Interviewer: The target is a HicB-like antitoxin domain-containing protein from Rhodospirillales, possibly just one domain of it. Its sequence is: MAARYYPAILEKSSTGFGVHFPDLDGCTSAGETMEQAAANAEEALALHLSGMRKDGDRIPEPTPLDQVRADPDVTEAARILVRADLPAGRCAST

The binder is a nanobody, numbered sequentially rather than by an antibody scheme, and it starts as: QVQLVESGGGLVQAEGSLRLSCLVSGDISRYNYMGWYRQAPGKQREFVARILAAGFTNYADSVRGRFTISKDNSKKTLYLQMGSLQPEDTAVYYCRLSGSNSYWGQGTQVTVSS

Structure prediction before any mutation:
């Protein structure tokens, strides 16, 4: 297993926090609190990456947190790093 | 290239309702968030509503409780249900997809008469 840390953007709303990953289109989660949103984001990231591997998709490298572009229409509550553990090698026979 | 086509705009009386649709030529599940924005004559384009791929929603304060954003991945369509419409909601409404790339629709006119 090799650890990677993907940046995630938290957005606050009246109902809690939404999370999306700039490097992983369609990987999102939410929670009523920041801690819950971060925990759900870890689970969402693991599931998303697992699906990409099963489909044979190339897994993007994480963008450095300080290079993530802001979207002025998104009110960012936080930027966090979310850990993912990937199997050694990109194919089943590594 | 992804194309976005808004529809459902028109003229409506105050307190009326409209439902906007945004048909997307590609798979909308590949985007981090989708949203509606609006621009009234002589004003800056402003945020109206956003939905994340997982279904989390956010709204501008001016529309909260009156508008509802939703999507249907199988129909490749983003929706905005607008209720309790007021003359100040008059604008061109645009849909947006955002992820690694961002795309905008051409807009649909909503006009609310008193």
């Amino acid at each position: 297993m090799a650890a990677r840390y993907y940046p995630a953007i938290l957005e606050k709303s009246s109902t809690g926090f939404g999370v999306h990953f700039p490097d992983l289109d369609g990987c999102t989660s939410a929670g009523e609190t920041m801690e819950q949103a971060a925990a759900n984001a870890e689970e969402a990231l693991a599931l998303h990456l697992s699906g990409m591997r099963k489909d044979g998709d190339r897994i993007p490298e994480p963008t450095p947190l300080d290079q993530v572009r802001a979207d002025p229409d998104v009110t960012e509550a936080a930027r966090i790093l979310v850990r993912a553990d990937l199997p050694a090698g990109r194919c089943a026979s590594t | 290239q992804v194309q976005l086509v808004e529809s459902g705009g028109g003229l409506v009386q105050a307190e009326g309702s409209l439902r906007l649709s945004c048909l997307v030529s590609g798979d909308i599940s590949r985007y981090n968030y989708m949203g509606w924005y609006r621009q009234a004559p002589g004003k800056q384009r402003e945020f109206v509503a956003r939905i994340l791929a997982a279904g989390f929603t956010n709204y501008a304060d001016s529309v909260r409780g009156r508008f509802t954003i939703s999507k249907d991945n199988s129909k490749k369509t983003l929706y905005l249900q607008m209720g309790s419409l007021q003359p100040e909601d008059t604008a061109v409404y645009y849909c947006r997809l955002s992820g690694s790339n961002s795309y905008w629709g051409q807009g649909t006119q909503v006009t609310v008469s008193s």

Where does it sit?

Designer: Against target strands spanning E11 to F21 and T28 to A30, and loops carrying the acidic D25, D71 and D73. The binder's CDR2 lies across the strands, with CDR1 and CDR3 reaching the loops. None of these binders has been made or assayed, so all structures and outcomes are predictions.

Interviewer: How would N32→Q, in CDR1, change the binder's engagement with the target?

Designer: It weakens predicted engagement. The asparagine rests against the target's H20 and hydrogen-bonds to the backbone of F21 and G26. Glutamine keeps F21 but trades H20 and G26 for P22, L24 and D25, while CDR2 loses some packing. The longer amide seems to fit less well.

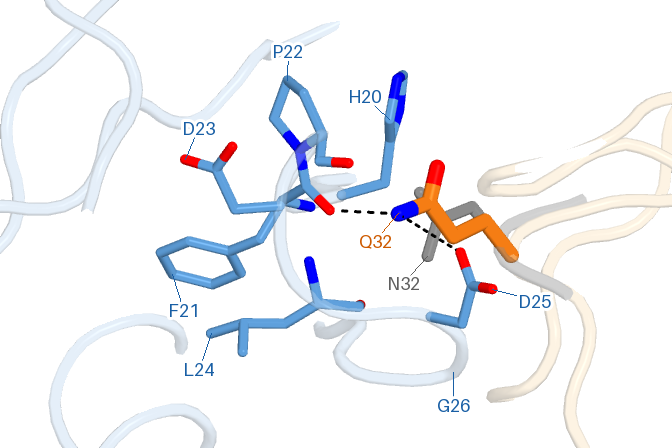
N32→Q near the target's H20, F21, D25 and G26, with the old side chain gray, the new one orange and target residues blue. In every panel, a dashed line is a polar contact in that particular model; a bond that most other predictions lack is treated as absent in the text.

Interviewer: Is binding lower or higher after A53→P/F56→A, in CDR2?

Designer: Much lower in the prediction, with no reliable placement of the binder. A53 sits against the target's G26 and T28, and F56 covers S13, G16, F17, G18 and A30. Proline constrains the backbone and alanine removes a broad ring, so either could contribute.

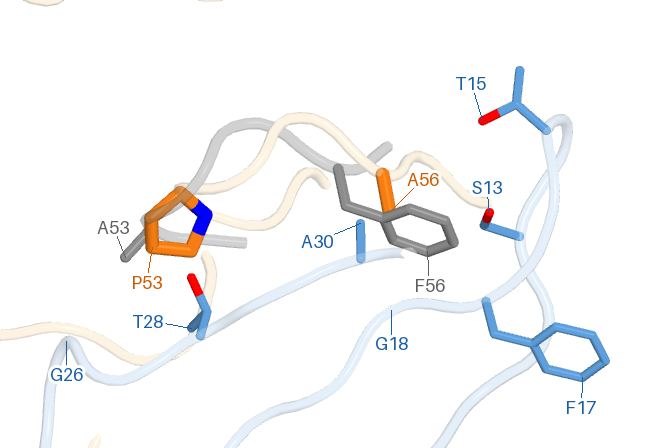
A53→P/F56→A beside the target's S13, G18, G26, T28 and A30.

Interviewer: Consider N32→L/R50→N. Does it raise, lower or preserve binding?

Designer: It lowers predicted binding sharply, and the docking becomes uncertain. Leucine's side chain cannot make N32's hydrogen bonds. In CDR2, R50 forms a salt bridge with the target's E11, hydrogen-bonds to the D73 backbone and touches V74, and asparagine lacks its reach and charge.

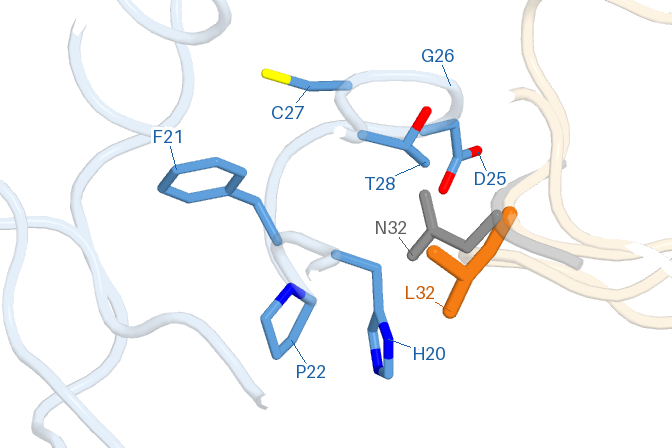
N32→L beside the target's H20, F21 and G26.

Interviewer: What would Y33→S/N58→G do to engagement?

Designer: It weakens modelled engagement greatly, leaving no trustworthy complex. Y33, in CDR1, lies against the target's H20 and V74 and hydrogen-bonds to D71. N58, in CDR2, hydrogen-bonds to E11 and the K12 backbone. Both replacements are probably too small to do those jobs, but their effects can't be separated.

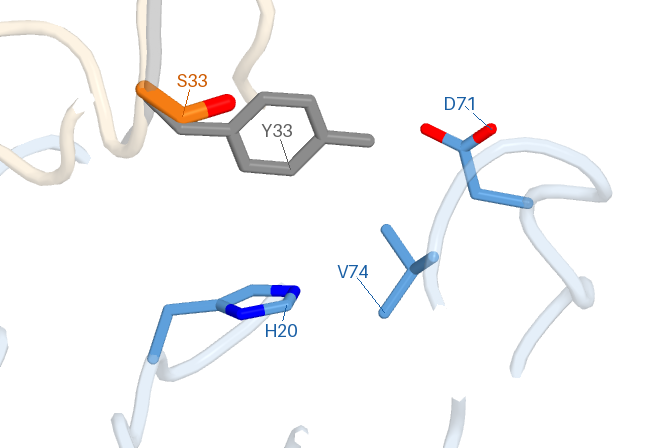
Y33→S with the target's H20, D71 and V74.

Interviewer: Is binding lower or higher with R50→I?

Designer: Far lower, as computed, and no arrangement is convincing. Isoleucine is hydrophobic and can neither pair with the target's E11 nor hydrogen-bond to the D73 backbone. This single substitution suggests that arginine is an anchor.

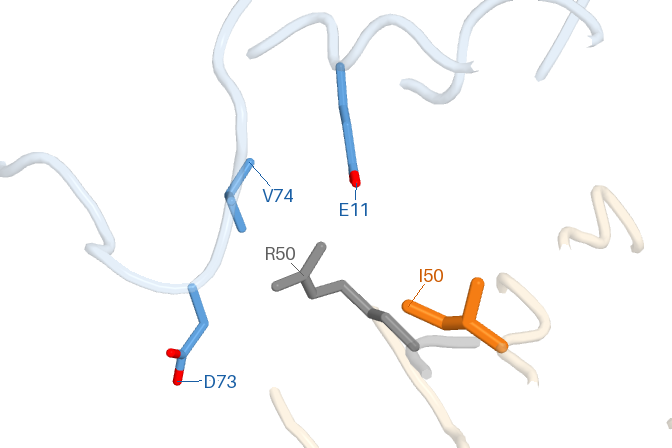
R50→I among the target's E11, D73 and V74.

Interviewer: Take A54→N/G99→S. Does it raise, lower or preserve binding?

Designer: It roughly preserves predicted binding, so neither is kept. In CDR2, N54 retains alanine's packing and backbone hydrogen bond with the target's T28 and adds a bond to the target's S29 backbone. In CDR3, S99 leans on the target's D25, which glycine only grazes, but the binder's S100 loses its hydrogen bonds to D25. Gain and loss may cancel.

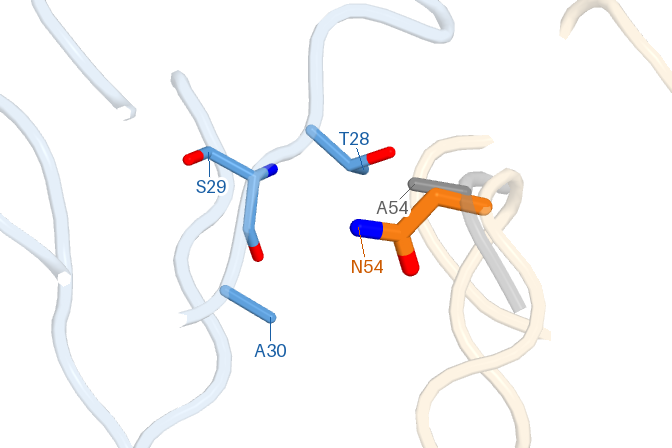
A54→N beside the target's T28, S29 and A30.

Interviewer: How would F56→A alone change engagement?

Designer: It weakens predicted engagement. Alanine merely brushes the target's S13, G18 and A30, and the binder's L52 and A53 lose some packing. New hydrogen bonds from the binder's T57 to the target's S14 don't compensate. Glycines leave this strand surface open, which probably suits a flat ring.

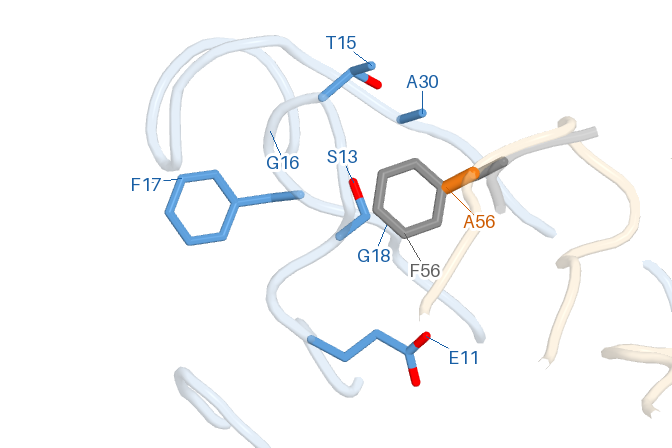
F56→A over the target's S13, G16, F17, G18 and A30.

Interviewer: Is binding lower or higher after R30→K/Y33→K, in CDR1?

Designer: Neither; the prediction is essentially the same, and the starting design stays. Position 30 skims the target's D25 and G26 either way. K33 gives up tyrosine's packing but forms a salt bridge with D71, while the binder's R96 loses its own bridge to D71. Lysine seems to take over an existing charge pairing.

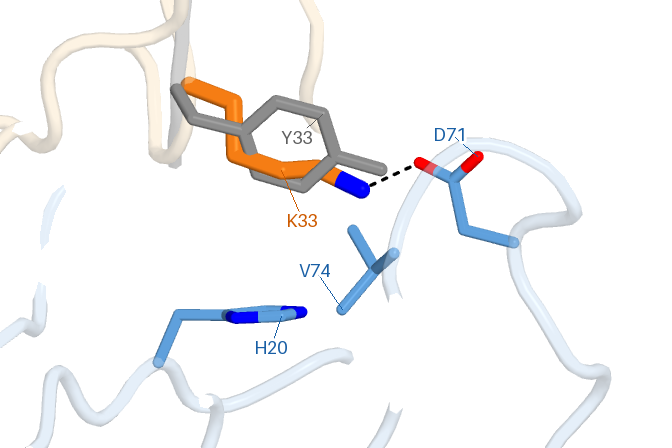
Y33→K with the target's H20, D71 and V74.

Interviewer: Consider the binder's S29→A. What happens to binding?

Designer: Predicted binding is about preserved, and the substitution isn't kept. Both residues sit at the CDR1 fringe, scarcely meeting the target's G26, so the hydroxyl appears dispensable. The binder's A53 slips off the target's T28 at no evident cost.

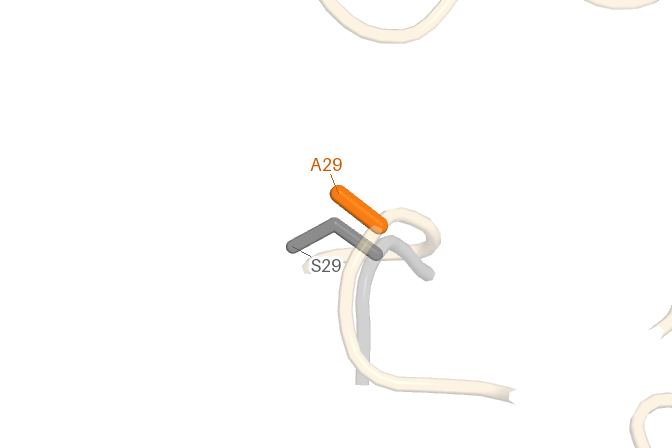
The binder's S29→A, with no target residue near enough to be drawn.

Interviewer: How would Y31→N/F56→W change engagement?

Designer: It leaves modelled engagement about unchanged, so neither is carried forward. In CDR1, N31 makes a backbone-to-backbone hydrogen bond with the target's G26, which tyrosine hardly contacts. W56 gives up the target's G16 but extends to E11 and K12. The contacts don't explain why this brings no gain.

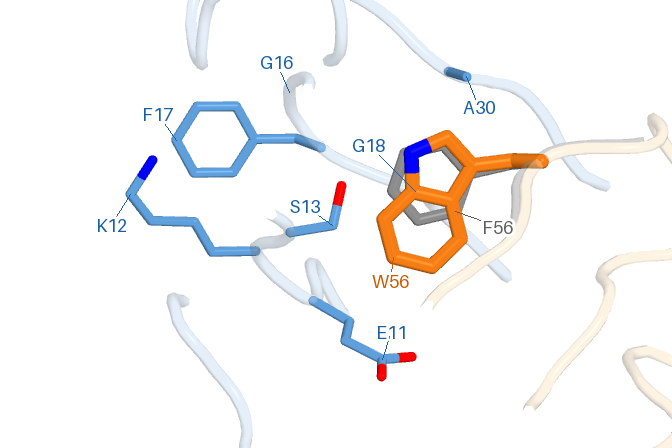
F56→W over the target's E11, K12, S13, G18 and A30.

Interviewer: Is binding lower or higher after R30→K/A54→N?

Designer: Higher in the prediction, making this the best design so far. K30 stays peripheral, like the arginine. N54 again holds the target's T28 and adds the bond to its S29 backbone, this time with the binder's S100 still bonded to D25. An amide suits an exposed strand edge, so N54 is a plausible contributor, but neither substitution is isolated.

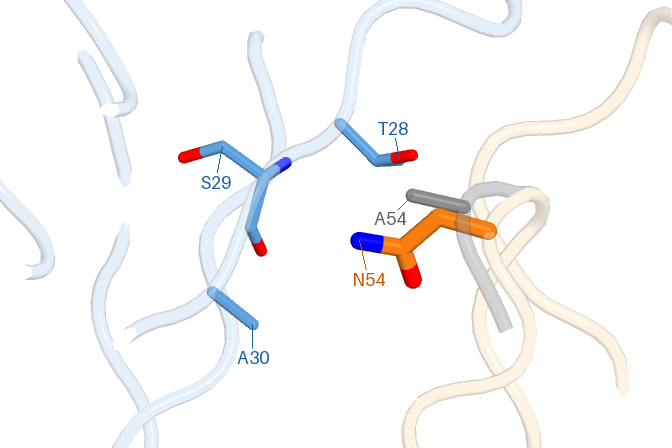
A54→N against the target's T28, S29 and A30.

Interviewer: Consider F56→W on that design. Does it raise, lower or preserve binding?

Designer: It raises predicted binding, and joins K30 and N54 in the best design so far. The larger ring spreads over the target's E11, K12, S13, F17, G18 and A30, and the binder's N58 now nestles against E11. Wider coverage probably helps. The earlier variant with N31 shows no gain, so the benefit may depend on the other residues present.

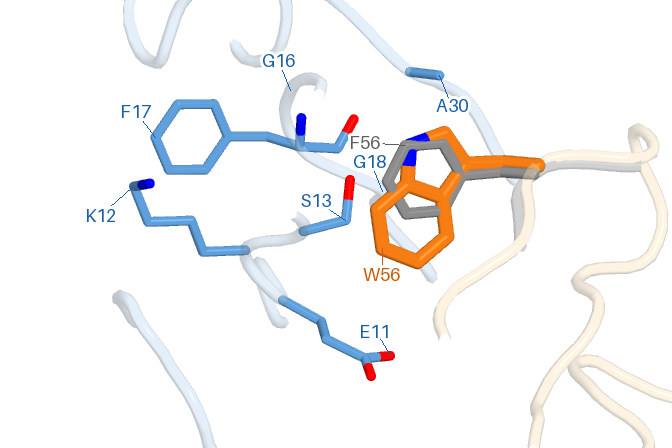
F56→W across the target's E11, K12, S13, F17, G18 and A30.

Interviewer: How would N58→D change engagement?

Designer: It greatly weakens predicted engagement. Aspartate still touches the target's S13, but loses the hydrogen bonds to E11 and the K12 backbone and puts a negative charge beside E11. The binder's framework R64 also loses contact with the target's S14. The shape is nearly identical, so repulsion and the missing donor are the likely causes.

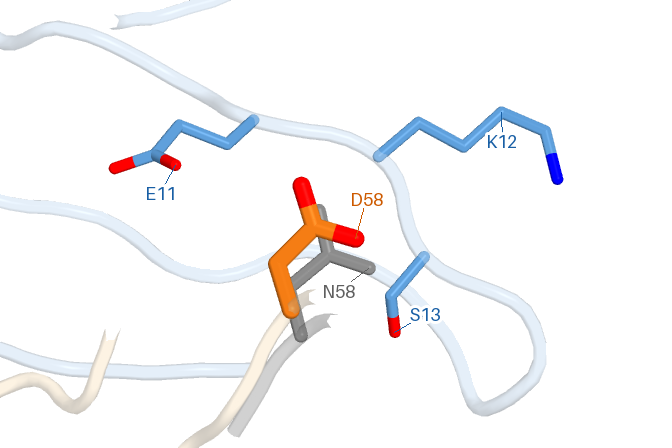
N58→D beside the target's E11, K12 and S13.

Interviewer: Is binding lower or higher after N32→T/N58→Y?

Designer: Much lower, as modelled, with no dependable binding position. Threonine may be too short for N32's bonds to the target's F21 and G26 backbone, and tyrosine too bulky for N58's place beside E11 and K12. Either could be responsible.

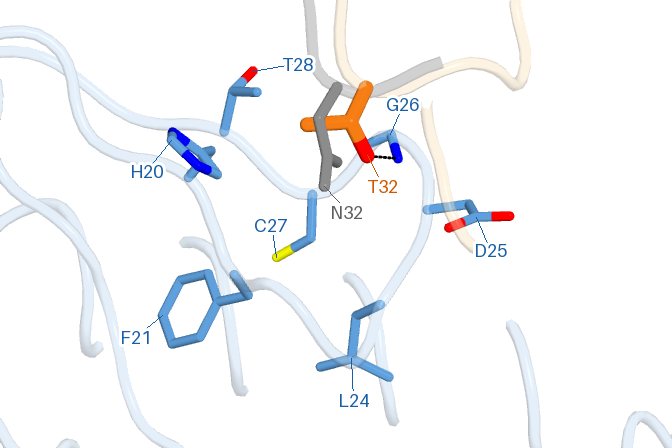
N32→T near the target's H20, F21 and G26.

Interviewer: Take Y33→Q. Does it raise, lower or preserve binding?

Designer: It lowers predicted binding. Glutamine only grazes the target's E11, H20, D71 and V74, and the binder's L52 loses contact with the target's V19. It offers neither tyrosine's packing and hydrogen bond nor lysine's salt bridge, which suggests this position needs a firm hold on D71.

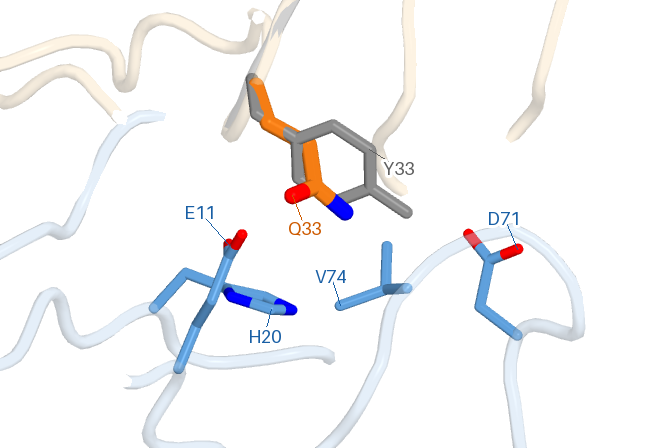
Y33→Q among the target's E11, H20, D71 and V74.

Interviewer: How would Y31→W/L52→V change engagement?

Designer: It weakens computed engagement severely, and the binder's placement is unresolved. L52, in CDR2, fits against the target's G18, V19 and T28, which the shorter valine may not reach. Tryptophan adds bulk near G26, where tyrosine makes little contact. The blame can't be divided.

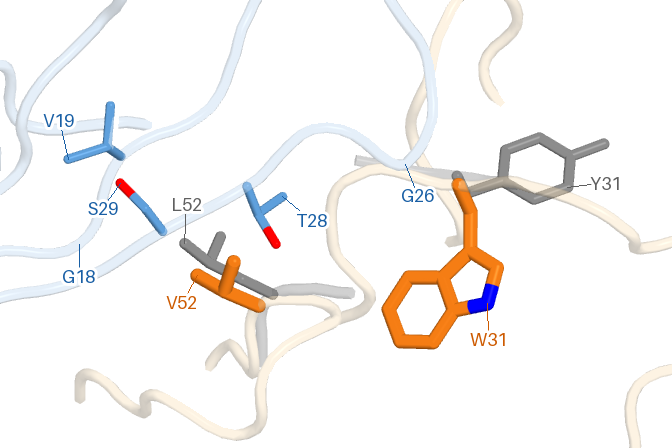
Y31→W/L52→V near the target's G18, V19, G26 and T28.

Interviewer: Which design is best overall?

Designer: The one carrying R30→K/A54→N/F56→W. It is predicted to bind far better than the start, with moderate confidence in the interface. Its sequence is: QVQLVESGGGLVQAEGSLRLSCLVSGDISKYNYMGWYRQAPGKQREFVARILANGWTNYADSVRGRFTISKDNSKKTLYLQMGSLQPEDTAVYYCRLSGSNSYWGQGTQVTVSS

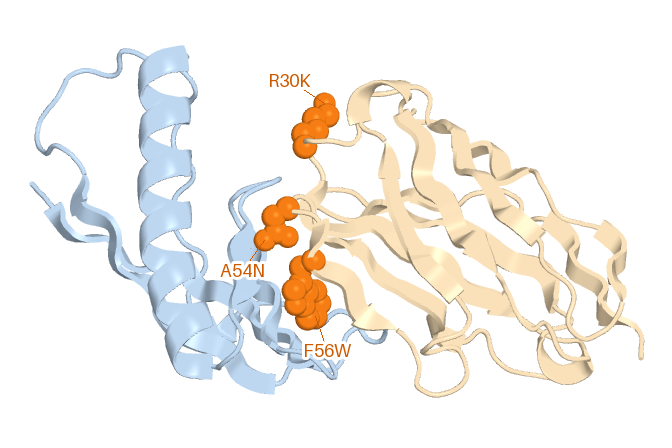
The final complex, with the target pale blue, the binder pale orange and the side chains of R30→K/A54→N/F56→W as orange spheres.

Interviewer: What does this target want from a binder?

Designer: The predictions favor positive charge facing its acids, with the binder's R50 at E11 and R96 at D71 and D73. They favor a large aromatic at binder position 56, tryptophan in the best design, with L52 beside it on the strands. Asparagines at 32 and 58 supply well-placed hydrogen bonds, and one at 54 may help. Position 33 needs to engage the target's D71, through tyrosine or possibly lysine, while S100 holds the target's D25. Binder positions 29 and 30 appear to tolerate conservative changes. Avoid a negative charge at 58, a hydrophobic replacement for R50, a longer amide at 32, glutamine at 33 and a small side chain at 56.